# Mutations at the interface between an antibody Fv and Blo t 21

The target is the mite allergen Blo t 21 from *Blomia tropicalis*.

Target sequence: LPVSNDNFRHEFDHMIVNTATQRFHEIEKFLLHITHEVDDLEKTGNKDEKARLLRELTVSEAFIEGSRGYFQRELKRTDLDLLEKFNFEAALATGDLLLKDLKALQKRVQDSE

Starting Fv, numbered sequentially along each chain: VH: QVQLQESGPGLVKPSETLSLTCTVSGFSLTNYNHHWVRQAPGKGLEWLGVINYRGFTKYNTPFTSRLTISVDTSKNQFSLKLSSVTAADTAVYYCARSGHSAFDHWGQGTLVTVSS VL: EIVLTQSPDFQSVTPKEKVTITCRASQSVRTSLHWYQQKPDQSPKLLIKHATTLQSGIPSRFSGSGSGTDFTLTINSLEAEDAATYYCQQTMGSTITFGQGTKLEIK

Modelled complex:
């Protein structure tokens, strides 16, 4: 990106964080929603439901892991100001919390019979 | 019609805790960072700290032992508590938001006087 | 901590004249420097972000320049409503800091 377009860089970084934050919010809502479905799966052992839930959790996991890698690389930049750095650090921390919750549900689904 | 509005007691006794709330409307707390700034009478602006919608904070160095900023997204509010106040903490307190660095909207400010 | 030093502290100015306010940072802030206007009994109002970008709704007589350590706010053809205190703010360092302010009065 051109250095003389610092405004574009600031706006682009802001857009990236907002996009990740919105997707993390959607994943958080998804995990809360499927907790009831996992409860039901543990009672029924429905193989079609197990497969569907594992696929959806895998898609969410891939997004969180990709986002985490991206923000870890961006935090190595030396041109970030305080709030840009704060935003990337906060997004990384949020992804880590969601991944922990996701993996707990994933294990429950994998272990269901 | 982005709005931020400070509320809380205007008088606080020395050694007690100053407590303020900022209520926001017209925007999502999720998309912005939320700041407290103060201004002693006749003096300049002093940044206190920032919080995001999930409660991650950063505080200005002199305040790290006395300042707590918190957020309640269900009420569209974020709050400030400053403990062990003295007359030096008398100031107008502002809440403000930032997107990618600049503080583009500020509350009207509320004067807090620390007096016996 | 990055210290911002403004010059002048105070200036009395005739309408229609050009006004220049400077802000010097104790170390480089790149372009992470912003300008605010504060009228008596009002909250600060953002004028310029990232050294040079005019905030939406701000008159074009305001402009900003500089990068690194030396920054300038310029008011071309001062108007009476521009009487206010002006602050620079940096967001590059480990904490956010403001300059001490420049008060403009109208003669």
């Amino acid at each position: 990106l051109p250095v003389s377009n610092d405004n574009f860089r600031h706006e682009f970084d802001h857009m990236i964080v907002n996009t990740a934050t919105q997707r993390f919010h959607e994943i958080e809502k998804f995990l809360l929603h499927i907790t009831h479905e996992v409860d039901d799966l543990e009672k029924t052992g429905n193989k079609d439901e197990k497969a569907r839930l594992l696929r959806e959790l895998t898609v969410s996991e891939a997004f969180i892991e990709g986002s985490r890698g991206y923000f870890q690389r961006e935090l190595k930049r030396t041109d970030l100001d305080l709030l840009e750095k704060f935003n990337f650090e906060a997004a990384l921390a949020t992804g880590d919390l969601l991944l922990k919750d996701l993996k707990a549900l994933q294990k429950r689904v994998q272990d269901s019979e | 019609q982005v709005q931020l509005q400070e509320s809380g007691p205007g008088l606080v006794k020395p050694s007690e805790t100053l407590s303020l709330t900022c209520t926001v409307s017209g925007f999502s707390l999720t998309n912005y960072n939320h700041h407290w700034v103060r201004q002693a009478p006749g003096k300049g602006l002093e940044w206190l700290g920032v919080i995001n919608y999930r409660g991650f904070t950063k505080y200005n160095t002199p305040f790290t032992s006395r300042l707590t900023i918190s957020v309640d997204t269900s009420k569209n509010q974020f709050s400030l508590k400053l403990s062990s106040v003295t007359a030096a903490d008398t100031a107008v307190y502002y809440c403000a938001r930032s997107g990618h660095s600049a503080f583009d909207h500020w509350g009207q400010g509320t004067l807090v006087t620390v007096s016996s | 901590e990055i210290v911002l030093t403004q010059s002048p502290d105070f200036q009395s100015v005739t309408p229609k004249e050009k006004v220049t306010i400077t802000c010097r940072a104790s170390q480089s802030v790149r372009t992470s420097l912003h300008w605010y206007q504060q009228k008596p009994d009002q909250s600060p109002k953002l004028l310029i972000k990232h050294a040079t970008t005019l905030q939406s709704g701000i008159p074009s007589r305001f402009s900003g320049s500089g990068s690194g350590t030396d920054f300038t706010l310029t008011i071309n053809s001062l108007e009476a409503e521009d009487a206010a205190t002006y602050y620079c703010q940096q967001t590059m360092g480990s904490t956010i800091t403001f300059g001490q302010g420049t008060k403009l009065e109208i003669k």

All structures and binding outcomes described here come from computation, and none has been measured experimentally.

## The heavy-chain loops

VH F56E leaves predicted binding about level with the starting design, which remains the reference. In CDR-H2, the phenylalanine lies against target F86, A90 and A93, a nonpolar stretch of helix, whereas glutamate reaches only F86. The salt bridge from VH R54 to target E28 also disappears, although new hydrogen bonds to target H14 and T94 may compensate.

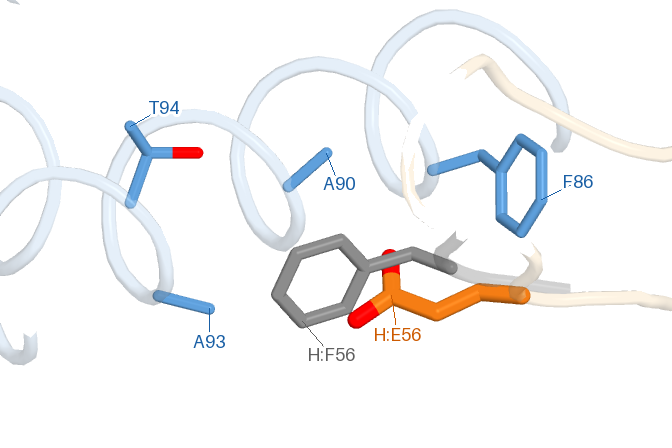
VH F56E beside target F86, A90, A93 and T94, with the old side chain gray, the new one orange and target residues blue. Throughout, dashed lines are the polar contacts of just the one model drawn; the text goes by what most predictions agree on, which may be fewer bonds.

The nearby charge reversal VH R54E has a neutral predicted effect and is not kept. Arginine pairs with target E28 and rests against T94, while glutamate loses the salt bridge and only grazes T94. The charge pair therefore seems to contribute little net stability, as is common when water competes for both partners.

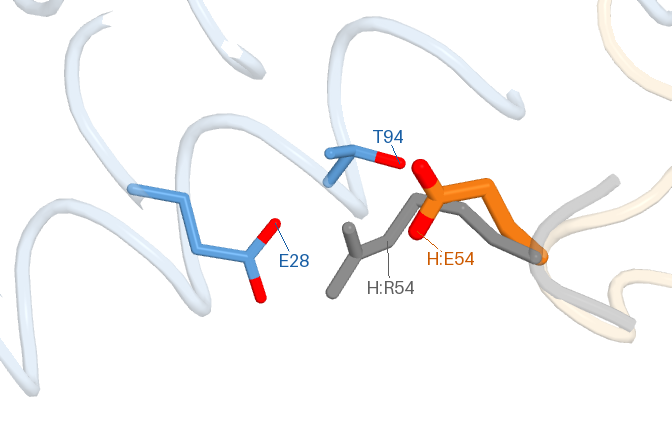
VH R54E with target E28 and T94.

With VH N31D+G99Y, predicted affinity holds steady and the reference stands. In CDR-H1, aspartate gives up the asparagine's faint contacts with target H14 and N18. In CDR-H3, tyrosine settles against target H14, which glycine only brushes. The paired mutations could be individually neutral or could offset one another.

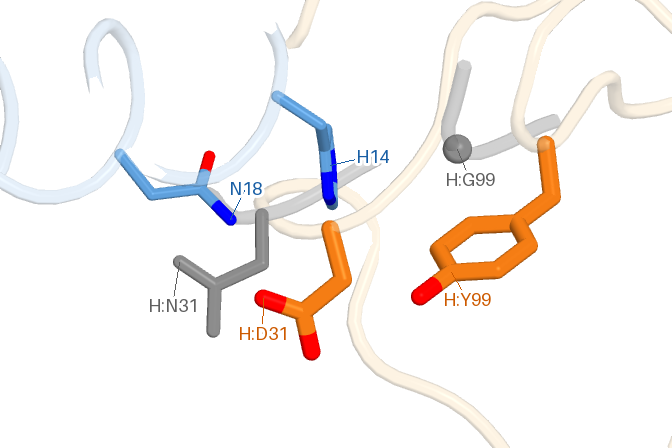
VH N31D+G99Y near target H14 and N18.

## CDR-L2 and CDR-L3

VL T53H brings neither a predicted gain nor a loss and is set aside. The CDR-L2 threonine hydrogen-bonds to target N7. The larger histidine instead leans on N7 and bonds to the backbone of target S4, apparently trading one polar contact for another of similar worth.

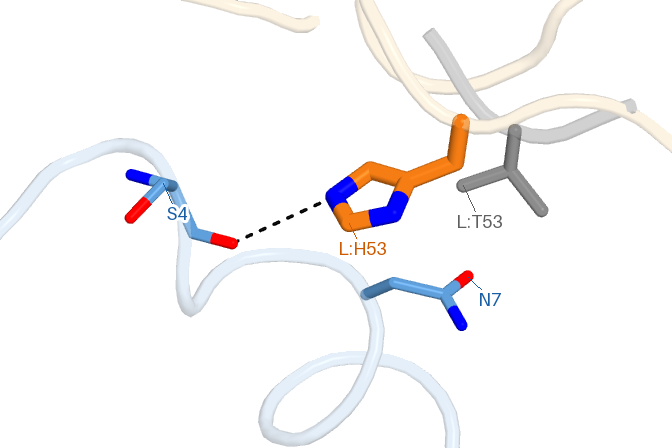
VL T53H with target S4 and N7.

The modelled interface is about as good with VL G93M, so the reference is unchanged. Like glycine, methionine at this CDR-L3 position only skims target L82, and its long nonpolar side chain finds no further partner. Elsewhere, VH H100 gains hydrogen bonds while light-chain contacts with target L80 and L82 are lost.

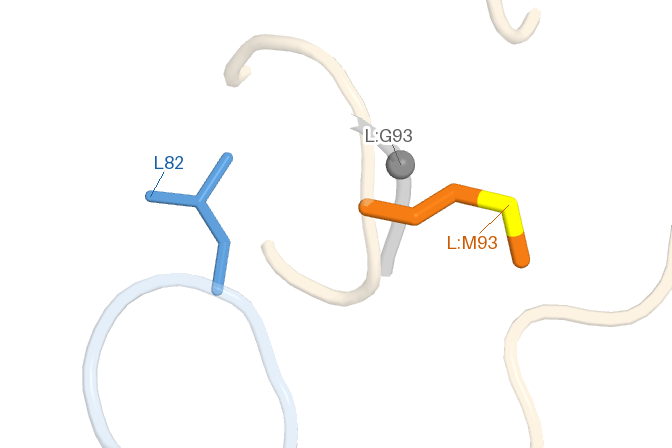
VL G93M next to target L82.

A small polar residue at the same position, VL G93S, is likewise neutral in the prediction, and glycine stays. Contact with target L82 remains marginal. Together, these variants suggest that the position lies too far toward the rim for its side chain to matter much.

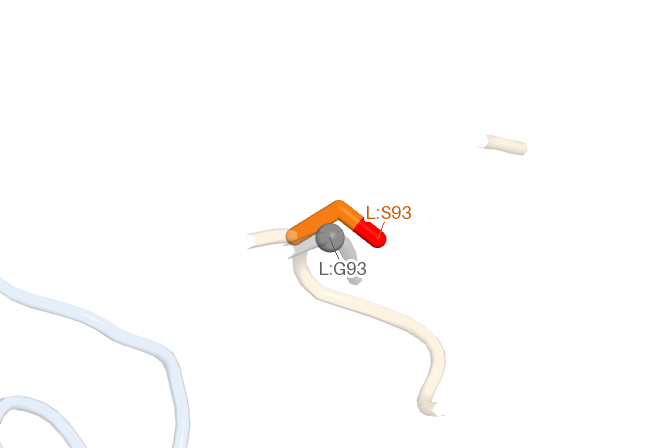
VL G93S, with no target residue close enough to be drawn.

## Around target residues 79 to 86

VH K58H gives a comparable predicted binder and is not carried forward. Lysine and histidine at this CDR-H2 position both contact target L82 and F86. These partners are nonpolar, so the lysine probably contributes through its hydrocarbon stem, a surface that an imidazole ring can replace.

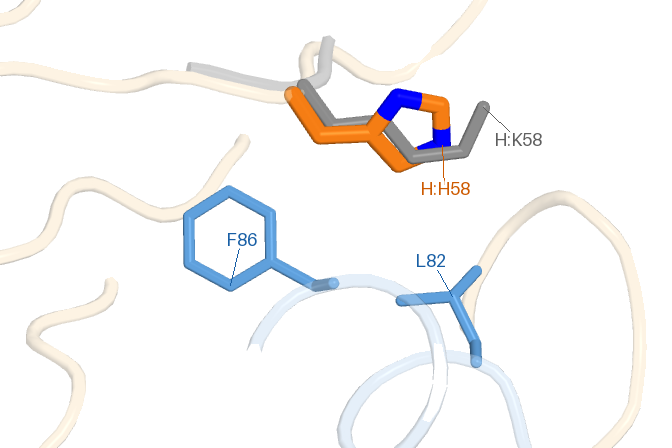
VH K58H against target L82 and F86.

VL T91W is probably a poorer predicted binder, and the reference keeps threonine. Both residues form a backbone hydrogen bond from CDR-L3 to the backbone of target L82. Tryptophan presses against target D81 and L83 but loses the threonine's hydrogen bond to D81. VH S101 also loses its bond to D81, and VH H35 its contact with L83. The bulky ring may crowd a site where small hydroxyl groups suit the carboxylate.

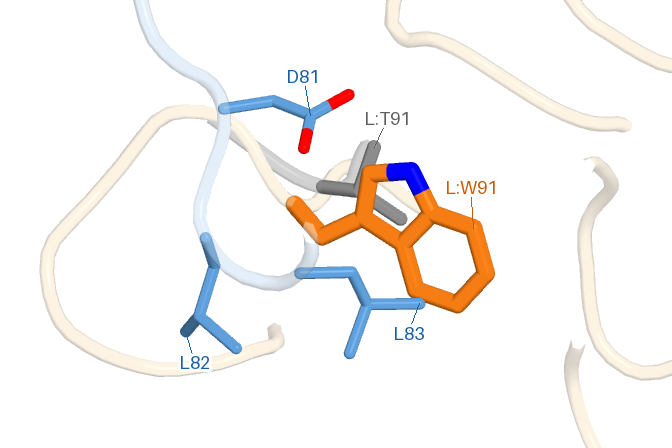
VL T91W among target D81, L82 and L83.

Predicted affinity scarcely moves with VH F103E, which is not retained. The CDR-H3 phenylalanine makes only glancing contact with target L83, and glutamate has no consistent target partner. Having so little direct contact to lose may explain why such a different side chain is tolerated.

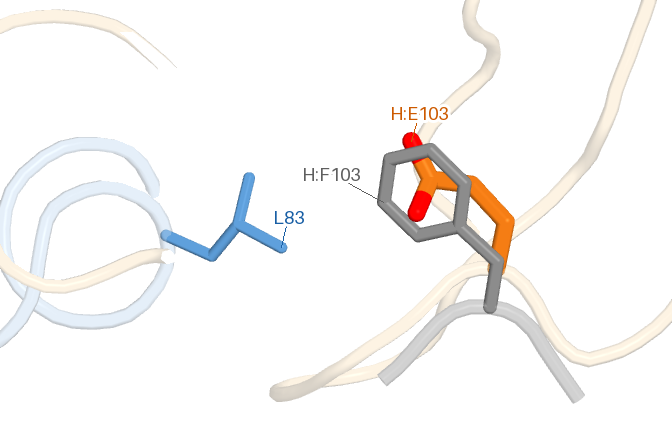
VH F103E near target L83.

For VL M92F, the predicted effect is again neutral and the reference stays. The CDR-L3 methionine lies along target loop residues L80 and D81, and phenylalanine extends this coverage to D79. Any benefit may be cancelled as VL S32 and H50 lose close contact with target D81 and H10, respectively.

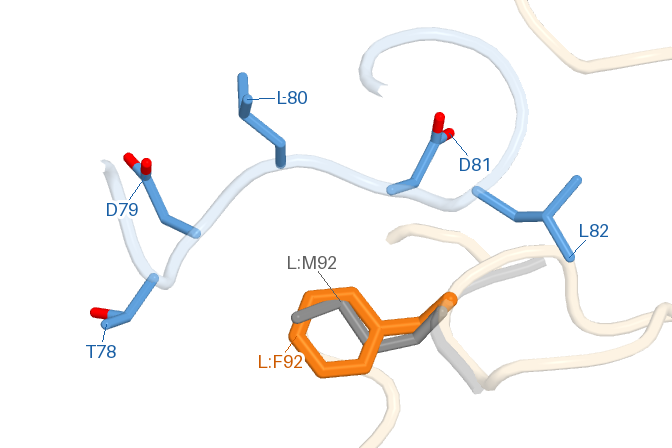
VL M92F alongside target T78, D79, L80, D81 and L82.

## CDR-H2, CDR-H3 and CDR-L2 against the helices

VH Y53N yields a slight predicted gain and becomes the reference. Tyrosine touches target T21, whereas asparagine makes no lasting target contact, so local contacts do not explain the result. The benefit may be indirect: VH N31 now meets target N18, and VL R30 forms a salt bridge with target D6, although it also approaches the like-charged target R9.

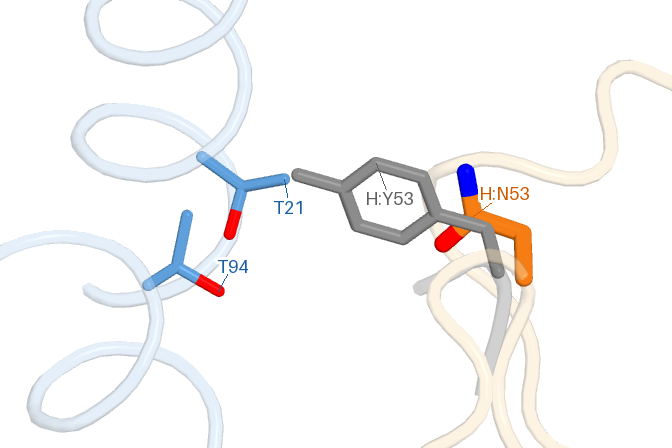
VH Y53N with target T21 and T94.

On this background, VH R54N makes the modelled interface deteriorate, and arginine is retained. Asparagine exchanges the salt bridge to target E28 and the packing against T94 for a hydrogen bond to T94. Since glutamate breaks the same bridge without penalty in the starting design, its loss is an incomplete explanation. Lost contacts from VH H35 to target L83 and from VH F56 to target A93 may contribute.

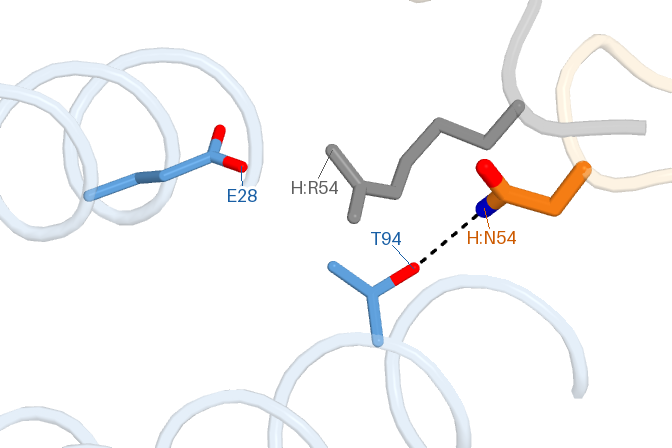
VH R54N beside target E28 and T94.

With VH F56Y+H100A, predicted affinity rises, and both mutations join VH Y53N in the reference. Tyrosine keeps an aromatic ring on target F86 and A90, though not A93. In CDR-H3, alanine contacts target E11 and H14, where the preceding reference's histidine contacts only H14. VL K49 gains a salt bridge to target E11, and VH N31 a backbone hydrogen bond to target H14. A smaller side chain at VH 100 may let this helix approach more closely, but neither mutation is tested alone.

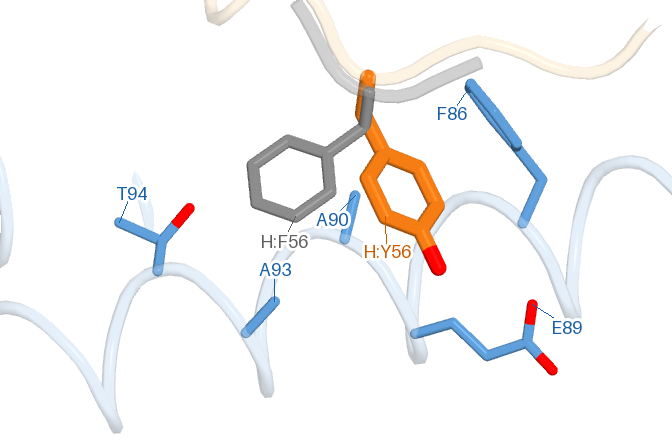
VH F56Y with target F86, E89, A90, A93 and T94.

VH Y56F+G99Q makes no appreciable predicted difference and is not adopted. The restored phenylalanine covers target A93 as well as F86 and A90. Glutamine rests against target H14 in place of the glycine's backbone hydrogen bond, and VH N31 also loses its bond to H14. Either aromatic residue seems acceptable at VH 56, although the second mutation could mask a difference.

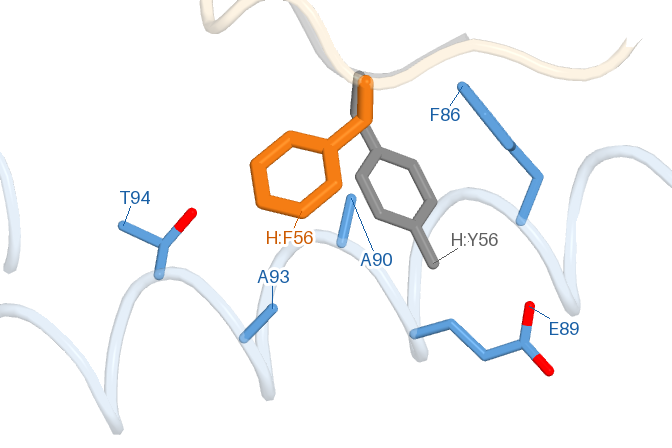
VH Y56F facing target F86, E89, A90, A93 and T94.

The combination VH A100S + VL H50L produces a predicted loss and is discarded. Serine keeps the alanine's contact with target H14 but not with E11. In CDR-L2, leucine preserves the histidine's contact with target H10 and adds packing and a backbone hydrogen bond to target N7. Meanwhile, VH N31 lets go of target H14 and N18, and VH H35 of target L83. These heavy-chain losses may outweigh the additions, but they cannot be assigned to either mutation.

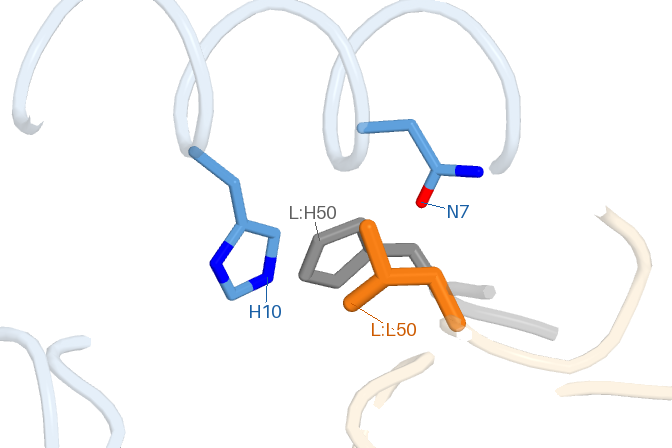
VL H50L beside target N7 and H10.

With VH G99Y as a single mutation, the modelled interface improves, and the variant becomes the reference. Glycine offers only a backbone hydrogen bond to target H14, whereas tyrosine spreads across target E11 and H14, plausibly filling unused space. The backbone of VH A100 takes over the bond to H14, and that of VH N31 gains one to target N18. The earlier neutral result with this tyrosine may reflect the accompanying VH N31D or the different background, which has a bulky histidine at VH 100.

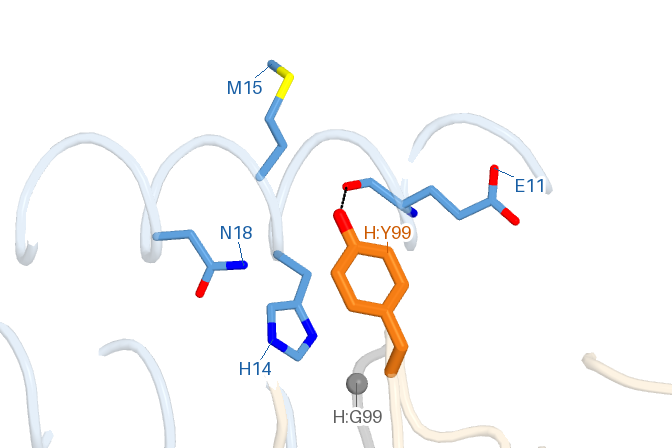
VH G99Y with target E11, H14, M15 and N18.

VH R54Q leaves predicted affinity essentially unchanged, and the reference keeps arginine. Glutamine gives up the salt bridge to target E28 and lies against T94, while VL T31 gains a hydrogen bond to target D6. The charge pair again appears dispensable.

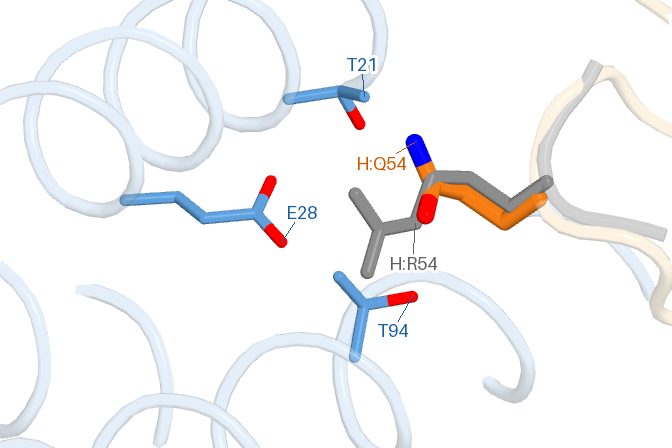
VH R54Q near target T21, E28 and T94.

## The interface as a whole

The best design carries VH Y53N+F56Y+G99Y+H100A with an unchanged VL. It is a far better predicted binder than the starting Fv, and its interface is modelled with confidence.

Final sequences: VH: QVQLQESGPGLVKPSETLSLTCTVSGFSLTNYNHHWVRQAPGKGLEWLGVINNRGYTKYNTPFTSRLTISVDTSKNQFSLKLSSVTAADTAVYYCARSYASAFDHWGQGTLVTVSS VL: EIVLTQSPDFQSVTPKEKVTITCRASQSVRTSLHWYQQKPDQSPKLLIKHATTLQSGIPSRFSGSGSGTDFTLTINSLEAEDAATYYCQQTMGSTITFGQGTKLEIK

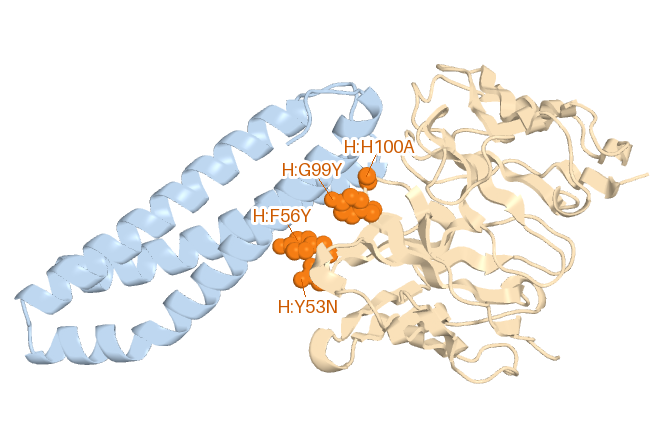
The final complex, with the target pale blue, the binder pale orange and side chains that differ from the start shown as orange spheres.

The predictions favor a binder that covers the nonpolar target surface formed by L82, L83, F86, A90 and A93. VH H35, V50, Y56 and K58 and VL I96 supply much of this cover, with some latitude at VH 56 and 58. Small polar side chains serve its borders: VL T91 and VH S101 hydrogen-bond to target D81, and VH N33 to target N87.

Along the target helix bearing H10, E11, H14 and N18, the favored arrangement is tyrosine at VH 99 beside a small alanine at VH 100. It is accompanied by backbone hydrogen bonds from VH N31, a positive VL K49 opposite target E11, and VL H50 against target H10. At VH 53, asparagine is slightly preferred to tyrosine. At VH 54, arginine, glutamate and glutamine fare similarly where compared, hinting that reach matters more than charge.

The predictions argue against the shorter asparagine at VH 54, against VH A100S combined with VL H50L, and probably against a bulky ring at VL 91. The substitutions tried at VL 53, 92 and 93 and at VH 103 offer no predicted advantage.